Designing an antibody Fv against a Thermaceae HNH endonuclease

The starting design is an antibody Fv whose light chain lies along a helix near the target's N-terminus, while the heavy chain reaches across neighboring strands and loops.

Target, an HNH endonuclease from Thermaceae or one domain of it: MSWREVLVIHKTLRGIGWESLLVDRGESGYRNEFLPDGRIVYPGEGLRGNQQPTGGNRILLEAYADKRPMRVFAREGPNRWCDLGKYRVEKVQYSWLPPERRYIYRFTLTPELSTDYESKLWL

Starting design: VH: EVQLLESGGGLEQPGGSLRLSCVVSGFNLGWDPMNWVRQAPGKGLEWVAIIADDESDIYHADSVKGRFTISRDDSKNTLFLQMNNLRAEDTAVYYCTTEVWRPGEPPSFFWGQGTLVTVSS VL: DIVMTQSPLSLPVSPGEPASISCRSTQSLLRYDTSDVDWYLQKPGQSPQLLIYLAEKRLSGVPDRFSGSGSGTYFTLKISRVEAEDFGVYYCVQNLQDLGTFGQGTKLEIK

A model of the two together, with the target as the first chain:
Amino acid sequence: MSWREVLVIHKTLRGIGWESLLVDRGESGYRNEFLPDGRIVYPGEGLRGNQQPTGGNRILLEAYADKRPMRVFAREGPNRWCDLGKYRVEKVQYSWLPPERRYIYRFTLTPELSTDYESKLWL
Amino acid sequence: EVQLLESGGGLEQPGGSLRLSCVVSGFNLGWDPMNWVRQAPGKGLEWVAIIADDESDIYHADSVKGRFTISRDDSKNTLFLQMNNLRAEDTAVYYCTTEVWRPGEPPSFFWGQGTLVTVSS
Amino acid sequence: DIVMTQSPLSLPVSPGEPASISCRSTQSLLRYDTSDVDWYLQKPGQSPQLLIYLAEKRLSGVPDRFSGSGSGTYFTLKISRVEAEDFGVYYCVQNLQDLGTFGQGTKLEIK
């Protein structure tokens, strides 16, 4: 997908939208952590000072509380985005970040399994 | 601080050629698409070309297709516009520009100061 | 090829007055349920700056006196009260195609 195709679905230039969020697999310095088991650790919004439970952070906090799935778009190259499907916010951490001397959110995202797929895995 | 600096503009005759450069400092040109936008004197803006990657996505405006070629050299952090078979209508200030998105940051829009190309007999 | 037509091309206003600028496209600019149209301001002697994206979304830091509306082929940028820093040339641009197309520009100038 192109960036403009993602943007019209995501509906904001911010990384955290109402039902979707943007992640980056690139070598840009400020990127999300992709775990070997398929989960993603997503840093909260806010460049300076302690991050607040507002804006995009509020959206993810509410998605966590409501178990609302979030569509994840991953940048995989120049103007090349991949729709990774639905994720849920599995865990929220608000913790000290020593290099920047401030508190940030860390949202752990896990792939949302289909009901049929999940049933087969647990049987 | 991110800066985009255009150069290579000047006076040329119809049918001539120029090569514009845009040197980027403050970030690497990795995955960010780069654009040329021009503005004729006293006129509006016109998107001329976009390159996302040397080989993935390259587009030129119909008005310049076949005459202008956008390219980039990421090792030199530099964007280029090769302008061949110049016409009087190509007279404009040429800007390089990019939209940069990074996780956890607001989107950033960078424009150069522009370089003037004049095509006249 | 998509043509963007702005009206008016010149708009004299006094500071404190409202302003309204329109933009029409020769084709629908809908991508899914959202029109892929942006609004830029170029102040005198400056490079263009983005104000509104996706027809109605304000870029962070843009004052709330700016609002965008419209869908499909007709779009409007409104300034509820023009401030001294708002004068310059406003452009709409379509981003539906691989390469964007600007309107002719609307010069907002002191009356």

Every structure and effect described here is computed, and none comes from a binding experiment. Numbering runs sequentially along each chain. Binder residues are marked heavy or light, and each mutant is made from the current lead and compared with it.

1. Heavy A52, in CDR-H2, rests against target P78. What follows from A to Y at position 52? Predicted binding is much weaker, and the mutant has no reliable pose. The ring may be hard to accommodate in this particular design, but the contacts do not settle the cause.

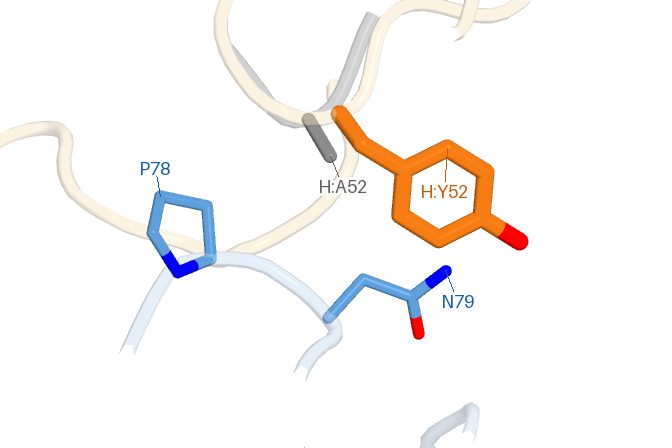
Heavy A52Y overlaid on the lead's pose near target P78 and N79, with the old side chain gray, the new one orange and target residues blue. Each close-up shows one of several predicted models, with close polar atoms joined by dashes; the discussion ignores those that don't recur across predictions.

2. Light T34, in CDR-L1, touches target V8 and hydrogen-bonds to K11. Can T to N at position 34 do the same job? The mutant is predicted to bind worse, and its placement is uncertain. Asparagine can hydrogen-bond but lacks threonine's methyl group, so it may suit this partly nonpolar spot less well.

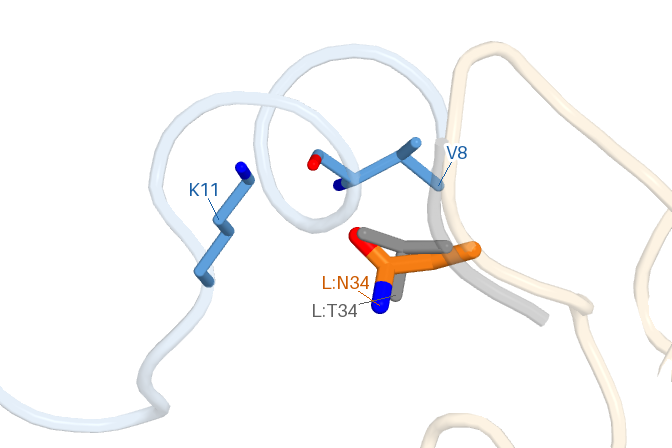
Light T34N with target V8 and K11.

3. Heavy S56 has no steady contact, heavy E105 touches target L47, and light framework Y53 packs against and hydrogen-bonds to target T12 and L13. What about S to P at heavy 56, E to D at heavy 105 and Y to G at light 53? Predicted affinity is lower, with no dependable pose. Removing the tyrosine ring is a plausible cause, though it is not tested alone.

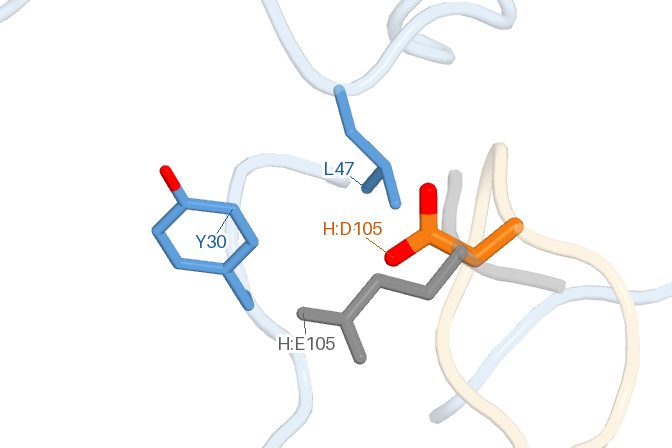
Heavy E105D with target Y30 and L47.

4. Heavy P103, in CDR-H3, touches target D24 and N32, while light D36 pairs with target R4 and touches V8. How do P to G at heavy 103 and D to E at light 36 fare? Predicted binding is about the same, and the lead stays. Heavy G103 only grazes target Y30 and N32, and light E36 touches R4 and V8 without the salt bridge. New contacts may compensate, including a salt bridge from heavy D53 to target R80.

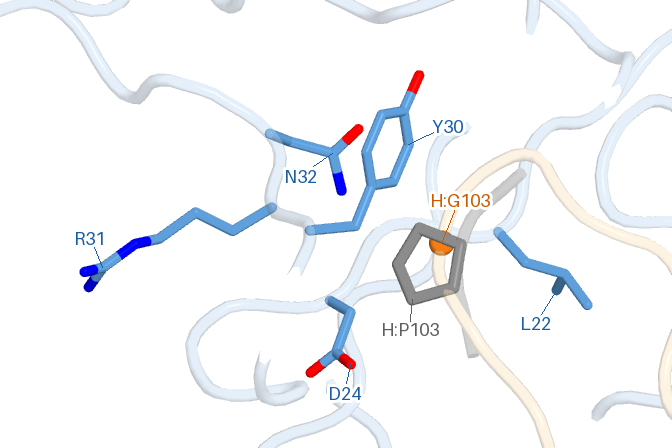
Heavy P103G with target D24, Y30 and N32.

5. Heavy R102 touches target S28 and lies near the like-charged R75; light D36 and D38 both form salt bridges with target R4. What comes of R to N at heavy 102, D to S at light 36 and D to N at light 38? The combination is predicted to be very damaging, and no clear pose emerges. Losing both acidic partners of R4 could outweigh any relief of repulsion, although the heavy mutation may itself be costly.

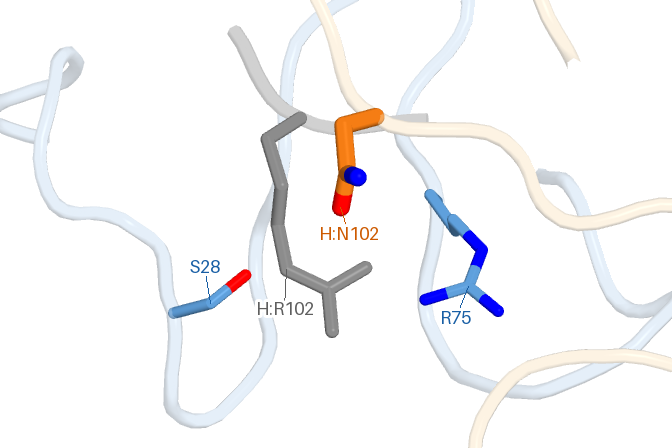
Heavy R102N with target S28 and R75.

6. Heavy A52 touches target P78, and heavy E105 and P106 both touch target L47. What happens with A to Y at position 52, E to L at 105 and P to I at 106? This mutant is predicted to bind far better and becomes the current lead. Heavy Y52 reaches target P78 and N79, L105 keeps the L47 contact, and I106 now lies against R14. Light D38 loses its salt bridge. Since the tyrosine fared badly alone, its value appears to depend on the accompanying changes, perhaps because replacing proline lets CDR-H3 settle differently.

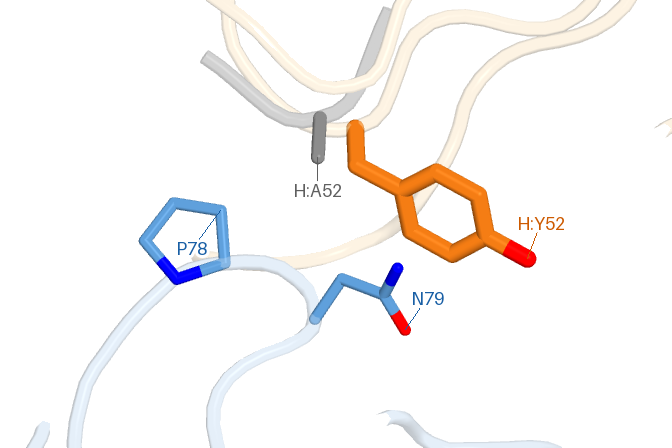
Heavy A52Y with target P78 and N79.

7. Heavy L105 touches target L47, and light Y32 lies on target V8 and I9. What is the effect of L back to E at heavy 105, with Y to R at light 32? Predicted affinity is higher, and both mutations carry forward. The new residues touch the same partners as the old, so the contacts leave the gain unexplained. Leucine at heavy 105 is evidently dispensable here.

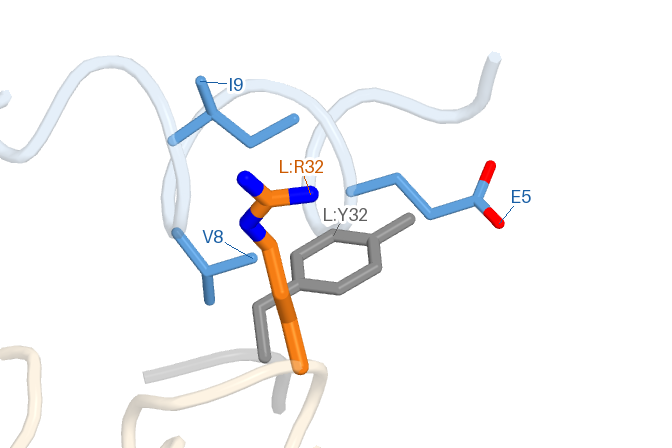
Light Y32R with target E5, V8 and I9.

8. Light D36 pairs with target R4, and light Y53 hydrogen-bonds to target T12 and the backbone of L13. How does the design respond to D to Y at position 36 and Y to L at 53? The pair is predicted to weaken binding greatly, leaving the pose unresolved. One mutation removes a charge and the other a hydroxyl, so lost polar contacts are a likely cause, with neither singled out.

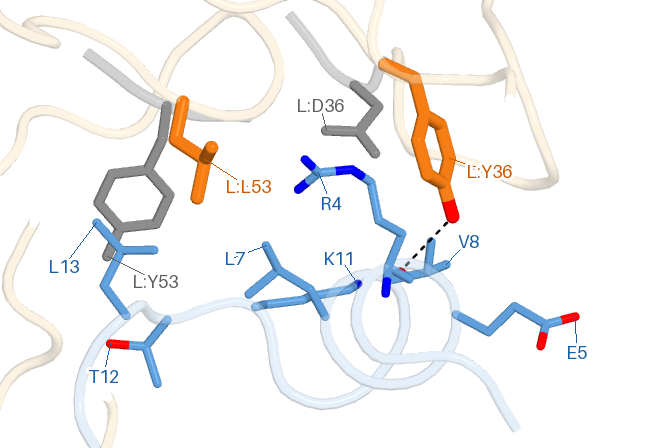
Light Y53L and D36Y with target R4, V8, T12 and L13.

9. Heavy Y52 covers target P78 and N79. What does Y back to A at position 52 do? Predicted binding is much weaker. Alanine touches only N79, and new contacts elsewhere, including heavy D32 with target R75, do not make up for it. This isolates the tyrosine's worth: its broad ring probably supplies useful packing in this lead, although the same residue hurt the starting design.

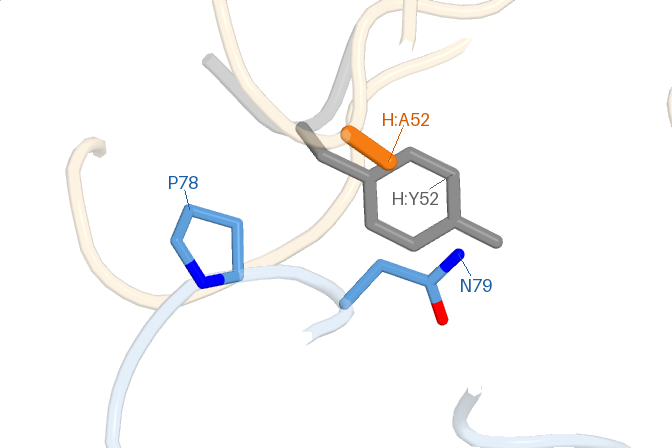
Heavy Y52A with target P78 and N79.

10. Heavy D53 touches target P78, and heavy R102 remains near target R75. What if both become neutral, D to N at position 53 and R to N at 102? The mutant is predicted to bind far worse. Heavy N53 still touches P78, N102 merely brushes target S28, and light D38 regains its salt bridge. However, backbone hydrogen bonds from heavy W101 to target R75 and heavy G104 to target G46 disappear, suggesting that CDR-H3 is less well seated.

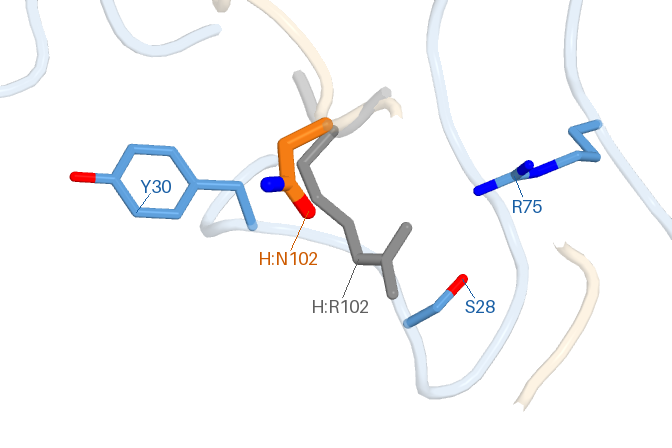
Heavy R102N with target S28, Y30 and R75.

11. Heavy E105 lies against target L47. Does E to D at position 105 matter? The mutation is predicted to be tolerated, with no real change, and the lead keeps E. The shorter side chain still reaches L47. This suggests that the loss in mutant 3 came from its other mutations, though the background differs.

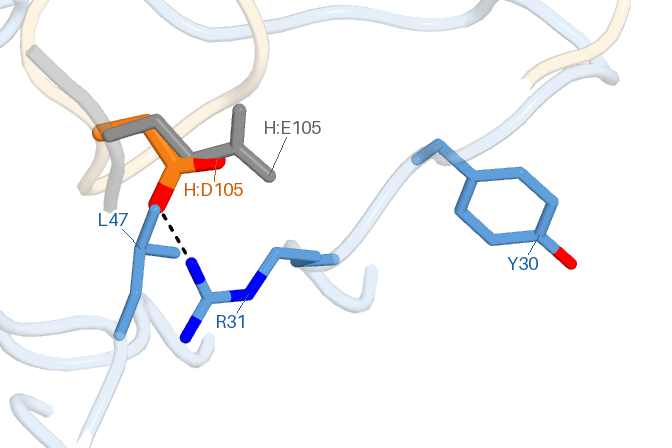
Heavy E105D with target Y30, R31 and L47.

12. Heavy E99 grazes target W3 and L13, heavy R102 sits near target R75, and heavy G104 shares a backbone hydrogen bond with target G46. What results from E to N at position 99, R to G at 102 and G to R at 104? Predicted affinity is far lower, and no pose can be trusted. Arginine may not fit where glycine brings the backbones close, but any of the three could disturb the loop.

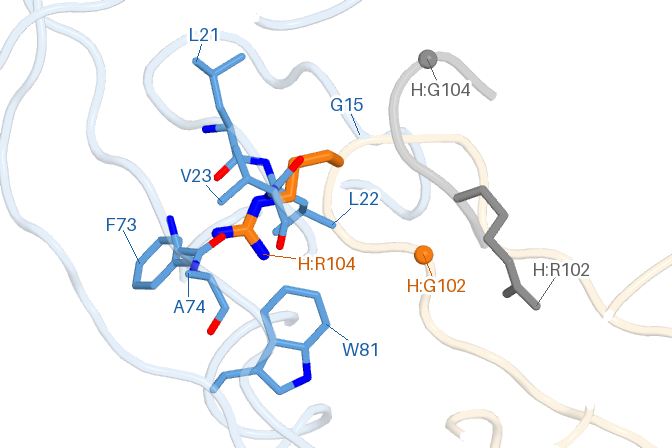
Heavy G104R and R102G overlaid on the lead's pose, with target G15, L22, V23 and W81.

13. Heavy W101 nestles among target G15, L22, V23, D24 and W81; light R31 touches target R4 and V8; light D33 pairs with target K11. How do W to F at heavy 101, R to S at light 31 and D to Q at light 33 work out? Together they are predicted to be severely damaging, with no convincing pose. A smaller ring, a shorter side chain and a missing charge could each contribute.

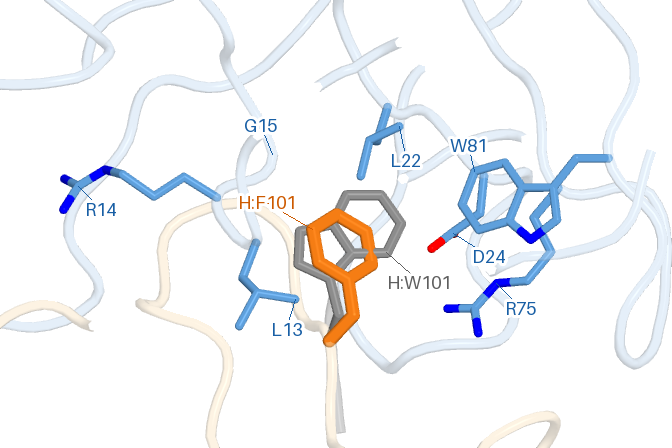
Heavy W101F with target G15, L22, D24, R75 and W81.

14. Heavy W31, in CDR-H1, spans target R25, G26 and R75 through P78. Heavy G104 bonds to target G46, and light L59 skims target L13. What about W to D at heavy 31, G to Y at heavy 104 and L to F at light 59? The mutant is predicted to bind much worse, and its position is uncertain. Aspartate probably cannot replace tryptophan's broad surface, even near arginines, and tyrosine may crowd the glycine's site.

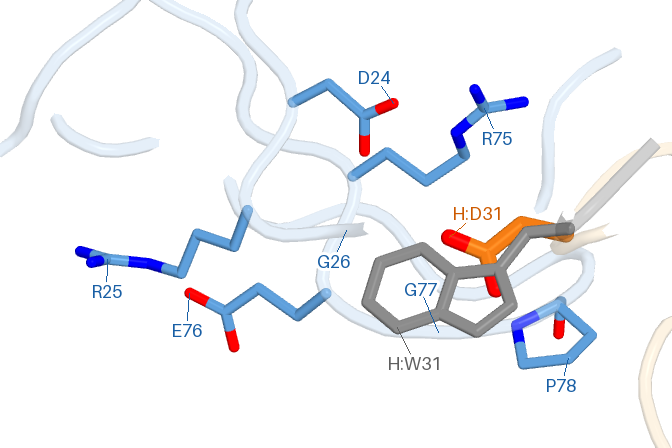
Heavy W31D overlaid on the lead's pose, with target R25, G26, R75 and P78.

15. Light R31 lies along target R4 and V8. What does R to W at position 31 bring? It is predicted to weaken binding sharply, with no reliable pose. A rigid double ring may fit against this helix less readily than a slender, flexible arginine.

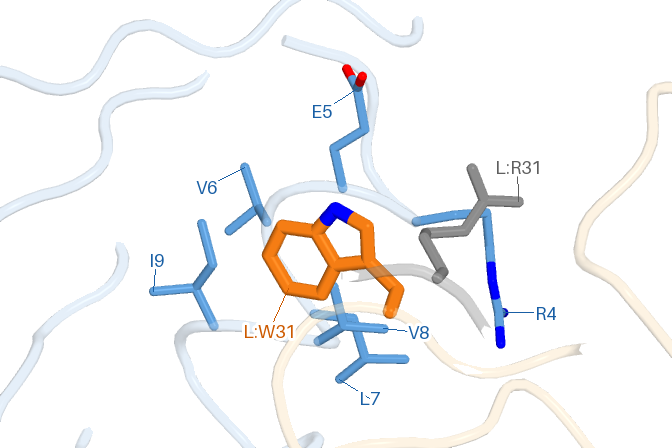
Light R31W overlaid on the lead's pose, with target R4, E5 and V8.

16. Heavy P107, in CDR-H3, touches target L13. How does P to M at position 107 fare? Predicted binding is stronger, and the mutant becomes the lead. Methionine reaches target W3 as well as L13 and makes a backbone hydrogen bond with L13, while light Y53 loses its bond to target T12. The likely benefits are a longer nonpolar side chain and a backbone NH, which proline lacks.

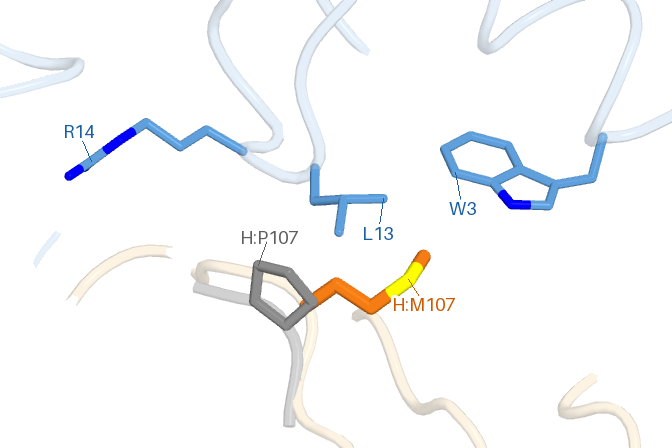
Heavy P107M with target W3, L13 and R14.

Mutant 16 is the best design overall and is predicted to bind far better than the start, with a confidently modelled interface. It carries A to Y at heavy 52, P to I at heavy 106, P to M at heavy 107 and Y to R at light 32.

Final design: VH: EVQLLESGGGLEQPGGSLRLSCVVSGFNLGWDPMNWVRQAPGKGLEWVAIIYDDESDIYHADSVKGRFTISRDDSKNTLFLQMNNLRAEDTAVYYCTTEVWRPGEIMSFFWGQGTLVTVSS VL: DIVMTQSPLSLPVSPGEPASISCRSTQSLLRRDTSDVDWYLQKPGQSPQLLIYLAEKRLSGVPDRFSGSGSGTYFTLKISRVEAEDFGVYYCVQNLQDLGTFGQGTKLEIK

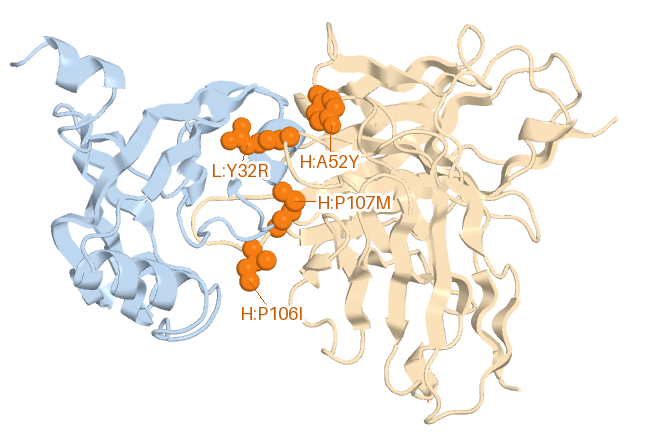
The final complex, with the target pale blue, the binder pale orange and side chains that differ from the start shown as orange spheres.

Against this target, the predictions favor large aromatics on the heavy chain: W31 across target R25, G26 and R75 through P78, W101 among L22, V23, D24 and W81, and Y52 beside N79. The tyrosine helps only in a suitable background, here one containing heavy I106, and the tryptophans were changed only alongside other residues. In CDR-H3, the predictions favor nonpolar I106 against target R14, M107 against W3 and L13, and a glycine at 104 close to G46. Heavy 105 accepts either E or D.

On the light chain, the favored pattern is acidic D36 and D33 facing target R4 and K11, slender R31 and R32 along the helix, T34 between V8 and K11, and Y53 hydrogen-bonded to the L13 backbone. The single mutations argue against tryptophan at light 31 and asparagine at light 34. More tentatively, the combined ones argue against removing those light-chain acids, shrinking the aromatics, adding bulk at heavy 104, or replacing heavy R102 merely because a like charge lies nearby.